Client: The target is pyridoxamine 5'-phosphate oxidase from Caulobacteraceae.

Target sequence: MPAPHLTTASLQAKIFALLDDRHLMALATNRPDGWPQVTLVNYFRLEQSLYFLVATDSQKLANIKRDPRVSIAIGAGKTGPYSLSMAAQASEVTDFDQVERLNRTIQTLPQASGFTPHPGTSSVVLLQARPSIITLMDYAEPPGHRETVKVVESVSFERL

Starting minibinder: MAWVDENGDLHFKTDDGDILIVLPSGPAAVVAAKILFRSLMPDIDPEEYDRIMKKFEEAREKQ

A model of the two together, with the target as the first chain:
Amino acid sequence: MPAPHLTTASLQAKIFALLDDRHLMALATNRPDGWPQVTLVNYFRLEQSLYFLVATDSQKLANIKRDPRVSIAIGAGKTGPYSLSMAAQASEVTDFDQVERLNRTIQTLPQASGFTPHPGTSSVVLLQARPSIITLMDYAEPPGHRETVKVVESVSFERL
Amino acid sequence: MAWVDENGDLHFKTDDGDILIVLPSGPAAVVAAKILFRSLMPDIDPEEYDRIMKKFEEAREKQ
């Protein structure tokens, strides 16, 4: 009944499938006083990155500009009792080549329905979170199972 | 609804009418606009979408 340990490629595919099954992440940013700020943010995945919109006058954008390290949690969804925890760096999307690739690609992506607008009037910017460490937590098997990977290259993972 | 104002900024007013999102020009503004249209106005008439996006893109080129 238990399958052998997942290969690195199979684990990567599973992580990507789980990211695509969800649309909301808990995003932790670093306040100047050292108290983490946690908010819920809609996202979409392209390759190994998560993209999300934030208000330009938001505390989370100010935190990210000062310290780009963020932590991310993505909870269980429809595809089973799995969650993801990530260490990542976030930055505003400004590179012309990246913008052109995103512009061409996003038109074909199905993922849009989960975005929830923030209340009131606000200007928004697009941010990219680039994970460096991803932990998959699998609660389907007692007592729970955990797999941790390091993101080594822009398109590959390395099992830790 | 969505429109481009005289400064070239793209505005969205949500169906409940109380939320106004303004998307000023910037390097990733077209990508952000596409995300917002897909989320806030998934049923927009394609010709209207194309007209608004063209106007938004042209306004950015002048900046």

Consultant: All structures and outcomes here are computed, so the verdicts reflect predicted interface quality rather than measured affinity.

Client: What does V31A do to the binder?

Consultant: The modelled interface deteriorates sharply. Val31, in the binder's first helix, nestles against the target's Leu102, Asn103 and Leu126. With alanine, the binder can no longer be placed reliably. Removing two methyl groups probably leaves this largely hydrophobic pocket underfilled. The starting design remains the baseline.

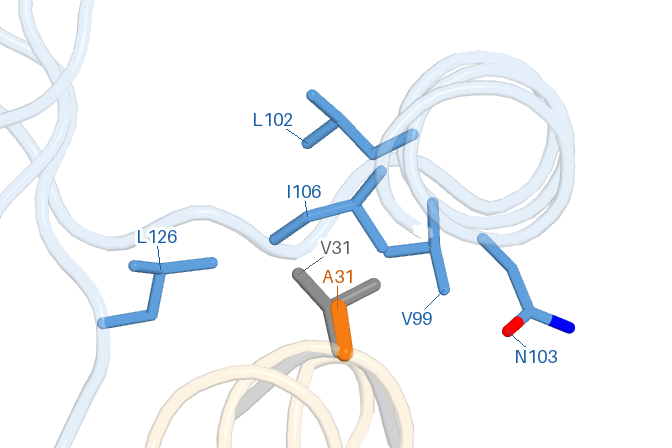
V31A laid onto the earlier pose near target Leu102, Asn103 and Leu126, with the old side chain gray, the new one orange and target residues blue. Dashes in these pictures mark polar contacts in a single prediction; a bond that most other predictions lack is treated as absent in the text.

Client: What about V22S+L36N?

Consultant: That is predicted to weaken binding greatly. The binder's Val22, in its third strand, makes a backbone hydrogen bond to target Ser122, while its helical Leu36 rests on target Leu53 and Phe115. The variant's docking is uncertain. Serine favors strands less than valine, and asparagine suits an oily patch poorly, so either could be responsible. Both are discarded.

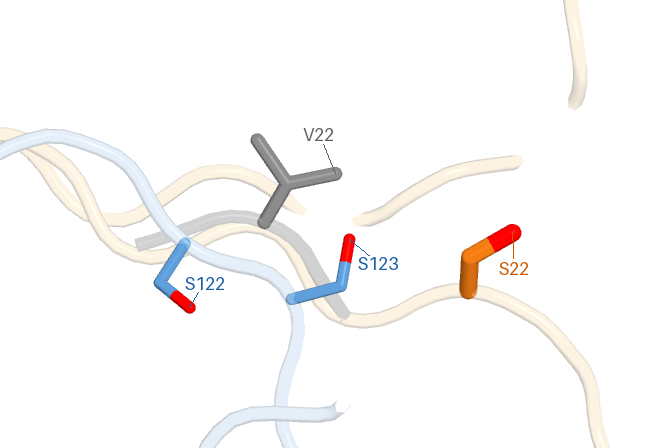
V22S laid onto the earlier pose beside target Ser122 and Ser123.

Client: And R38Q?

Consultant: Predicted affinity decreases steeply, so arginine stays. From the binder's first helix, Arg38 hydrogen-bonds to the backbone of target Ile106 and Leu109, where a helix gives way to a loop. Glutamine yields no dependable binding arrangement. Being shorter and neutral, it probably cannot replace arginine's hold on those backbone oxygens.

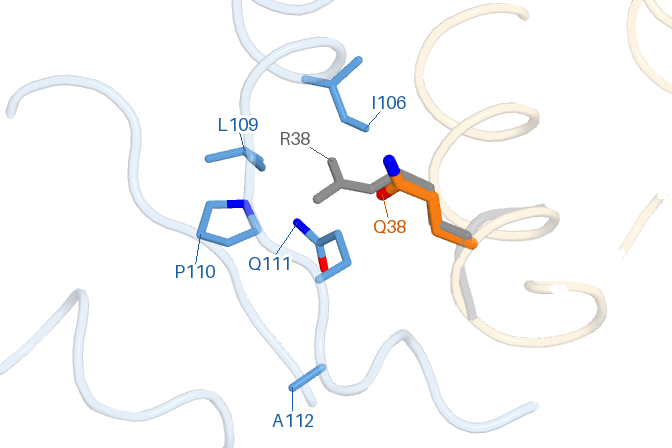
R38Q with target Ile106, Leu109 and Ala112.

Client: How does A28S+L36I fare?

Consultant: It is far inferior by the score and is dropped. The binder's Ala28, in the loop before the first helix, touches target Val93 and Leu126, and its Leu36 meets target Leu53 and Phe115. The variant has no trustworthy placement. A hydroxyl among hydrophobic groups could be costly, as could a side chain that branches close to the helix backbone, but the effects cannot be separated.

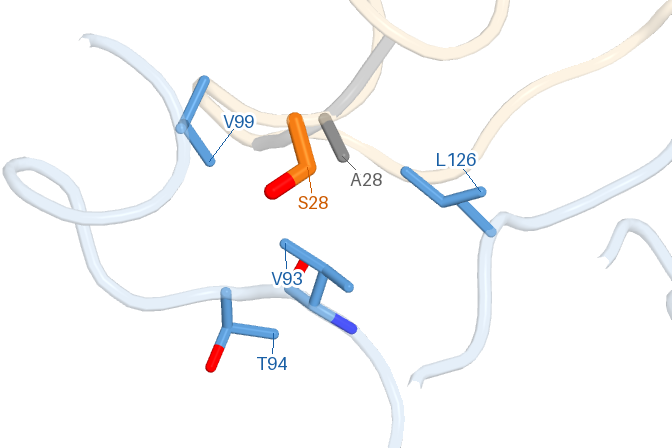
A28S laid onto the earlier pose near target Val93 and Leu126.

Client: What happens with V31Y?

Consultant: It is computed to be highly unfavorable, again leaving the binder's position unresolved. Tyrosine is probably too bulky for the space between target Leu102, Asn103 and Leu126. Together with the alanine result, this suggests a pocket that fits valine closely, and valine is kept.

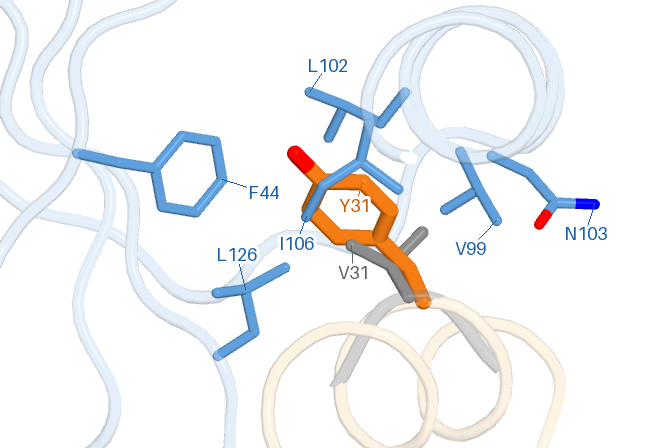
V31Y laid onto the earlier pose among target Leu102, Asn103, Ile106 and Leu126.

Client: What is the effect of P24K?

Consultant: The modelled interface improves greatly, making this the new baseline. Pro24, in the loop after the binder's third strand, touches target Ser123, whereas lysine has no persistent target contact. The binder's Ile21 also trades target Val124 for Thr121. These contacts do not explain so large a gain, though removing proline's rigid ring may let the neighboring strand settle more comfortably.

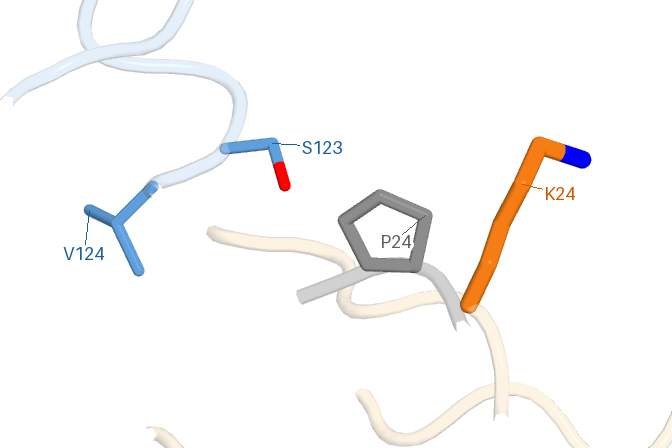
P24K beside target Ser123 and Val124.

Client: And I21L+A32V?

Consultant: Predicted affinity increases, and both mutations carry forward. In the binder's strand, Leu21 contacts target Pro117 where isoleucine met Thr121. In its helix, Ala32 only grazes target Leu53 and Val124, while valine sits firmly against Leu53. The binder's Val31 gains target Ile106, although its Ile19 loses Pro117 and its Leu36 loses Leu53. Fuller hydrophobic packing at position 32 is a plausible reason, but neither mutation is isolated.

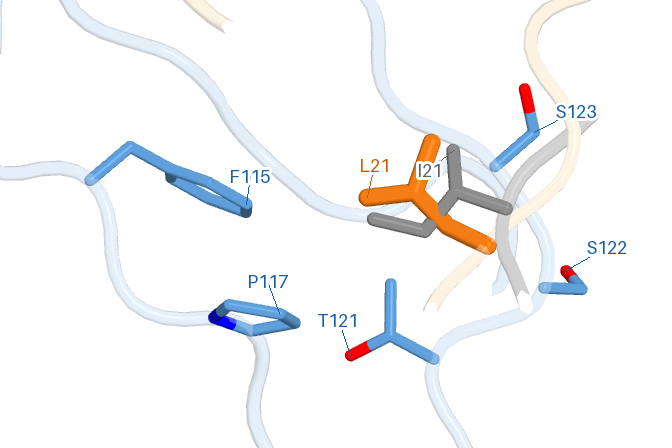
I21L near target Phe115, Pro117 and Thr121.

Client: How about V31A+R38A on that baseline?

Consultant: The pair is computed to be strongly unfavorable and is rejected. The binder's Ala31 has a backbone hydrogen bond to target Asn103 but lacks valine's packing with Leu102, Asn103 and Ile106. Its Ala38 touches target Ser113, giving up arginine's bonds to the backbone of Ile106, Leu109 and Ala112. The binder's Lys34 also loses its bond to Asn103. Two anchors appear to go at once.

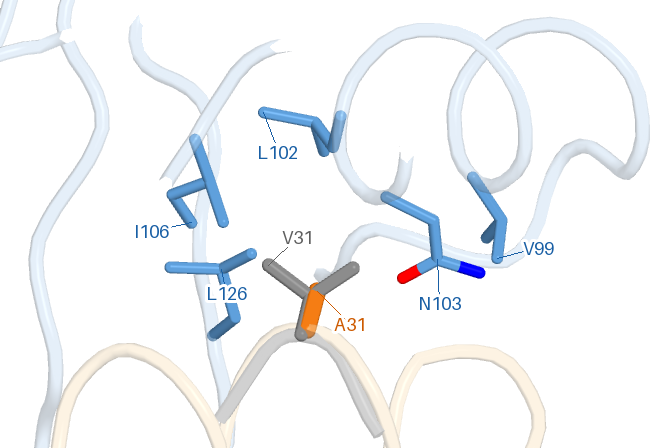
V31A amid target Leu102, Asn103, Ile106 and Leu126.

Client: What does V30Y+R38K give?

Consultant: The modelled interface deteriorates, so the baseline holds. The binder's helical position 30 only brushes target Asn103 with either side chain. Lys38 lies against target Ala112 and Ser113, and the binder's Ser39 gains Ser113, but arginine's hydrogen bonds vanish. That loss is the likelier cause: lysine keeps the charge but lacks the broad guanidinium group that can bridge several backbone oxygens.

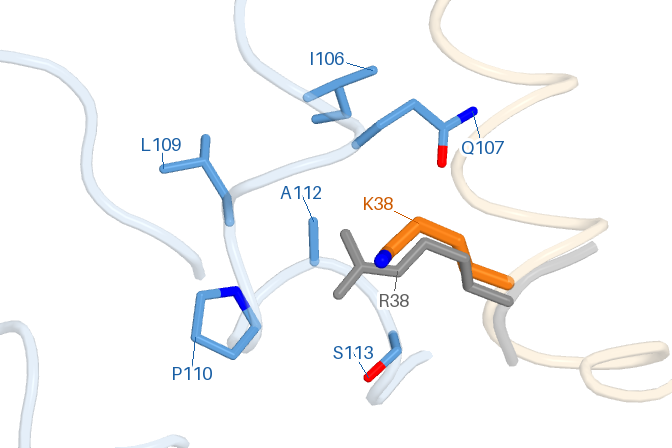
R38K near target Ile106, Leu109, Ala112 and Ser113.

Client: What about L20F+L23K?

Consultant: This variant is superior by the score and becomes the baseline. In the binder's strand, Leu20 only skims target Pro117 and Thr121, whereas phenylalanine engages Phe115, Pro117 and Val124. In the following loop, Lys23 settles against target Ser123, which leucine hardly reached. The binder's Leu21 gains a backbone bond to target Val124, while its Ser39 and Leu40 lose Phe115 and Pro117, respectively. Closer strand pairing and better hydrophobic coverage may outweigh those losses.

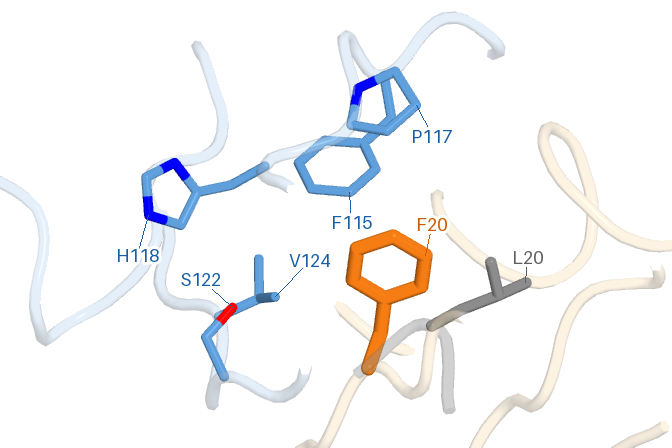
L20F near target Phe115, Pro117 and Val124, with the old binder laid onto the new pose.

Client: And F20I+L21I?

Consultant: The pair is predicted to strengthen binding, and it is adopted. The binder's Ile20 keeps target Phe115 and Val124 but releases Pro117. Ile21, the starting residue restored, retains backbone bonds to target Ser122 and Val124 and contact with Ser123. The binder's Ile19 adds a backbone bond to target Gly120 and its Asp18 meets Pro119, though its Val32 loses Val124. Isoleucine favors extended backbones, which may help lengthen the pairing between the chains.

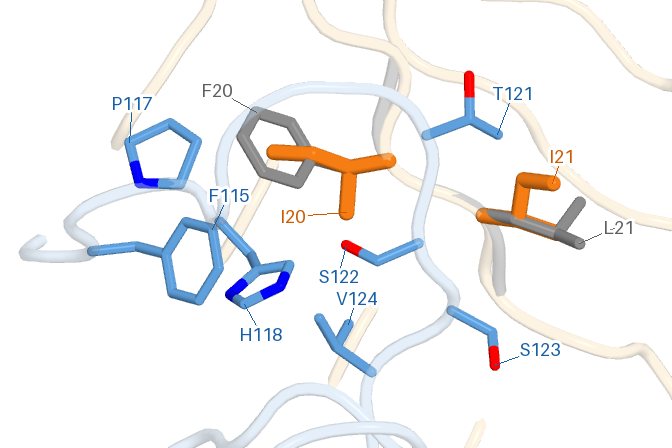
F20I+L21I alongside target Phe115, Ser122, Ser123 and Val124.

Client: What does D18A do?

Consultant: Predicted affinity is essentially unchanged, and the baseline stays. Asp18, in the binder's third strand, touches target Pro119 and hydrogen-bonds to the backbone of Gly120. Alanine makes only glancing contact with that loop, while the binder's Lys34 and Tyr49 pick up target Gln107. Either aspartate contributes little or the new contacts compensate.

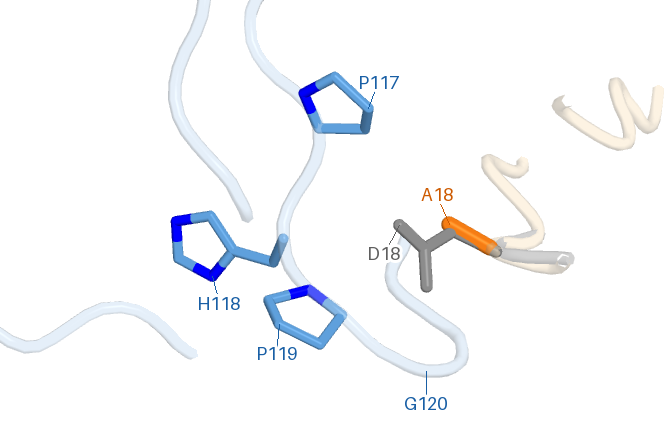
D18A by target Pro117, His118, Pro119 and Gly120.

Client: How does I20D+K23L compare?

Consultant: It is inferior by the score and is set aside. The binder's Asp20 abandons target Phe115 and Val124 and scarcely reaches Thr121 and Ser122, while its Leu23 loosens the contact with Ser123. The strand seems to slip: binder Asp18 and Ile19 lose their bonds to target Gly120, and Val22 pairs with Ser122. A charge probably suits the hydrophobic site of position 20 poorly, although Leu23 may share the blame.

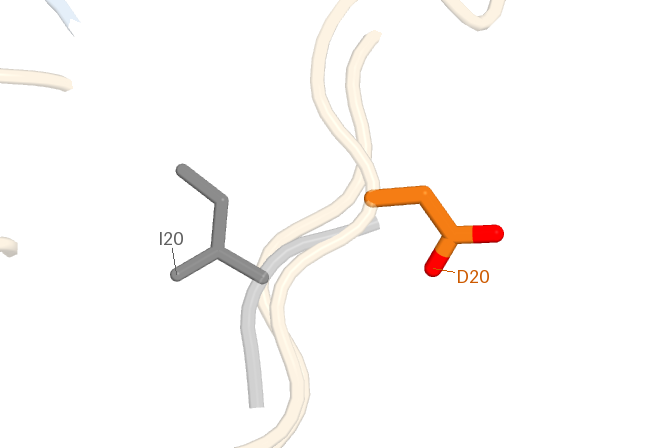
I20D, with the old binder laid onto the new pose and no target residue close enough to draw.

Client: What about A28Y+V30Q?

Consultant: Predicted affinity decreases, so neither is retained. The binder's Ala28 touches target Leu126, whereas tyrosine also spreads over Glu92, Val93, Val99 and Val125, hydrogen-bonding to Glu92 and the Leu126 backbone. The binder's Gln30 adds a hydrogen bond to target Asn103, which valine simply touched. However, its Pro27 loses target Thr94 and its Val32 loses Leu126. The large ring may gain its contacts by displacing well-seated neighbors.

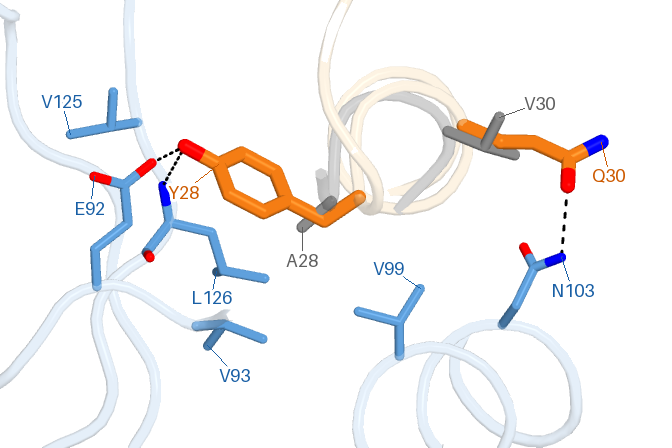
A28Y+V30Q with target Glu92, Val93, Asn103 and Leu126.

Client: And A28K+R38K?

Consultant: The modelled interface deteriorates severely, and the baseline stands. The binder's Lys28 exchanges alanine's contact with target Leu126 for a salt bridge to Glu92 and a bond to the Val93 backbone. Of arginine's bonds, Lys38 keeps only that to target Leu109. The whole binder shifts, with its Asp18 losing target Pro119 and its Ile19 losing Gly120 and Thr121. The salt bridge apparently cannot offset a weaker anchor and disrupted strand pairing.

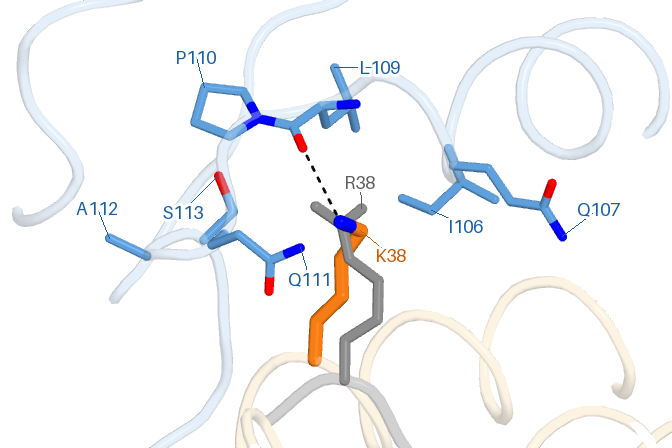
R38K with target Ile106, Leu109, Ala112 and Ser113.

Client: What is the outcome for V31T+R38N?

Consultant: This is predicted to weaken binding and goes no further. The binder's Thr31, similar to valine in shape but polar, hydrogen-bonds to target Asn103 instead of packing with Leu102 and Asn103. Its short Asn38 merely grazes target Ile106 and Gln111, forfeiting arginine's backbone bonds. The binder's Val30 and Lys34 lose a contact and a bond with Asn103, respectively. Both mutations plausibly contribute.

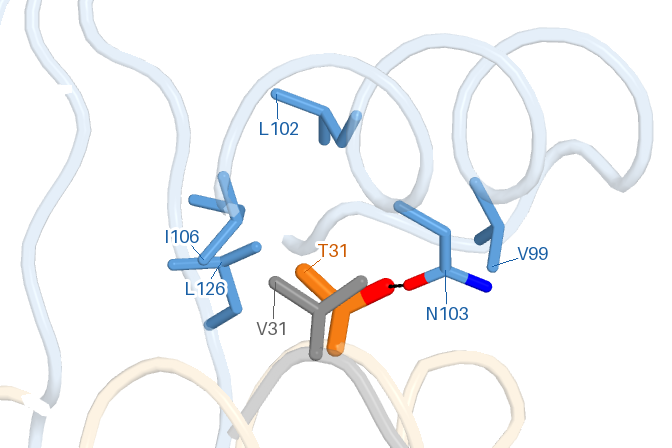
V31T near target Leu102, Asn103 and Ile106.

Client: How about K13E+V32I?

Consultant: The two designs are about level by the score, so the baseline is kept. Position 13, in the binder's second strand, has no lasting target contact with either charge. Its Ile32 keeps valine's target partners, Leu53 and Leu126, and adds Val124 and Val125. The binder's Ser39 gains target Phe115 while its Val30 loses Asn103. The site seems to accept an extra carbon without rewarding it.

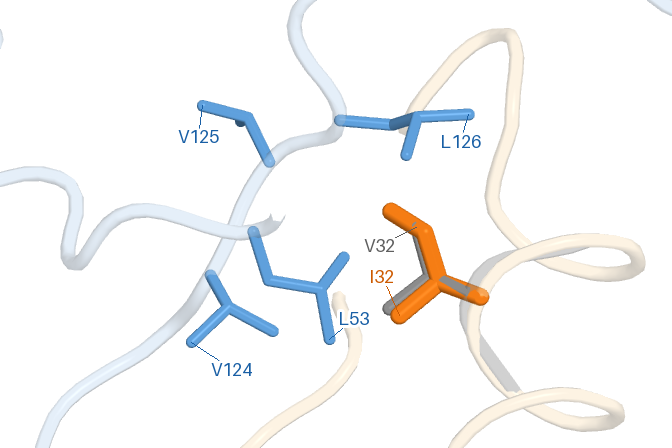
V32I against target Leu53, Val124, Val125 and Leu126.

Client: What does D18E+L36F do?

Consultant: It is computed to be unfavorable and is not kept. The binder's Glu18 preserves aspartate's contacts with target Pro119 and Gly120. Its Phe36 keeps target Leu53 but swaps Phe115 for Val124. The binder's Val31 and Ile35 gain contacts, yet its Ile20 loses target Phe115, its Val32 loses Leu126 and its Ile19 loses the Gly120 bond. Crowding by the ring is a plausible, though unisolated, cause.

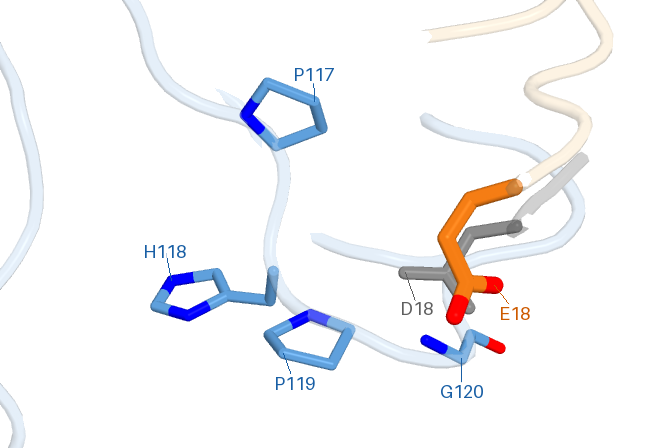
D18E beside target Pro119 and Gly120.

Client: And P27W?

Consultant: The modelled interface holds roughly steady, and proline stays. Either residue in this binder loop touches target Thr94, and the variant adds a hydrogen bond from binder Tyr49 to target Gln107. Tryptophan's large ring finds no additional partner, suggesting a tolerant edge position.

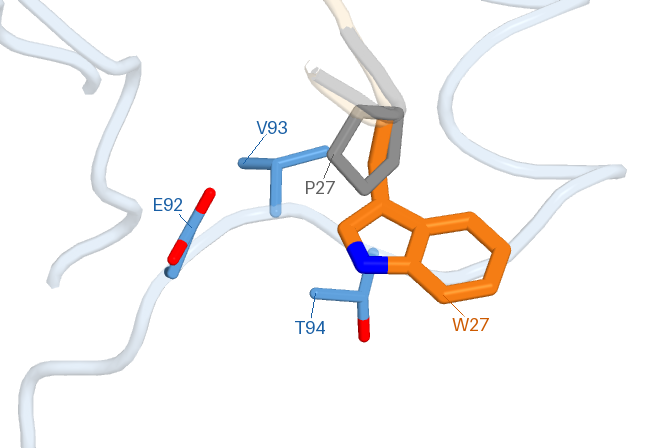
P27W near target Glu92, Val93 and Thr94.

Client: Which design comes out best overall?

Consultant: The baseline reached with F20I+L21I, which differs from the start by L20I+L23K+P24K+A32V. It is far superior to the start by the score, and its interface is predicted with confidence.

Final sequence: MAWVDENGDLHFKTDDGDIIIVKKSGPAAVVVAKILFRSLMPDIDPEEYDRIMKKFEEAREKQ

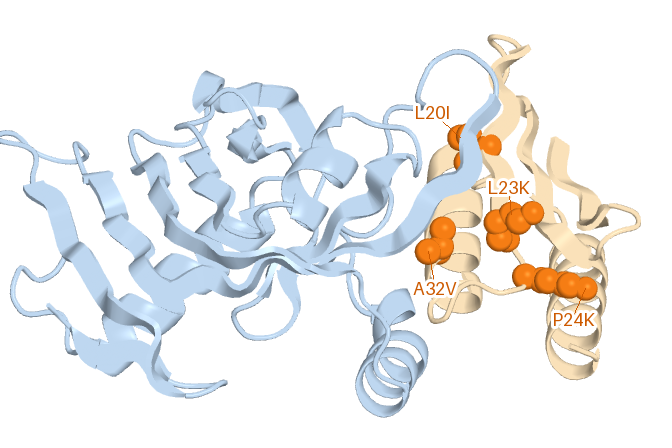
The final complex, with the target pale blue, the binder pale orange and side chains that differ from the start as orange spheres.

Client: So what does this target want from a binder?

Consultant: The predictions favor a strand and a helix working together. The binder's Ile19 and Ile21 pair through their backbones with target Gly120, Ser122 and Val124, while its hydrophobic Ile20 covers Phe115 and Val124. In the following loop, lysine is preferred to proline at position 24, and Lys23 accompanies a gain.

Along the binder's helix, they favor moderately sized aliphatic side chains: valine at 31 against target Leu102 and Asn103, valine or isoleucine at 32 against Leu53 and Leu126, and leucine at 36 against Leu53 and Phe115. The binder's Ile35 and Lys34 add packing and hydrogen bonds, though neither is varied. Position 38 wants arginine, to reach the backbone of target Ile106, Leu109 and Ala112. Binder positions 13, 18 and 27 appear tolerant.

The predictions argue against shrinking or enlarging binder Val31 and against replacing Arg38. Less firmly, since the evidence comes from paired mutations, they disfavor a charge at 20, anything larger than alanine at 28, and polar or bulky residues at 36. Extra contacts that come at the expense of the central packing or strand pairing are also best avoided.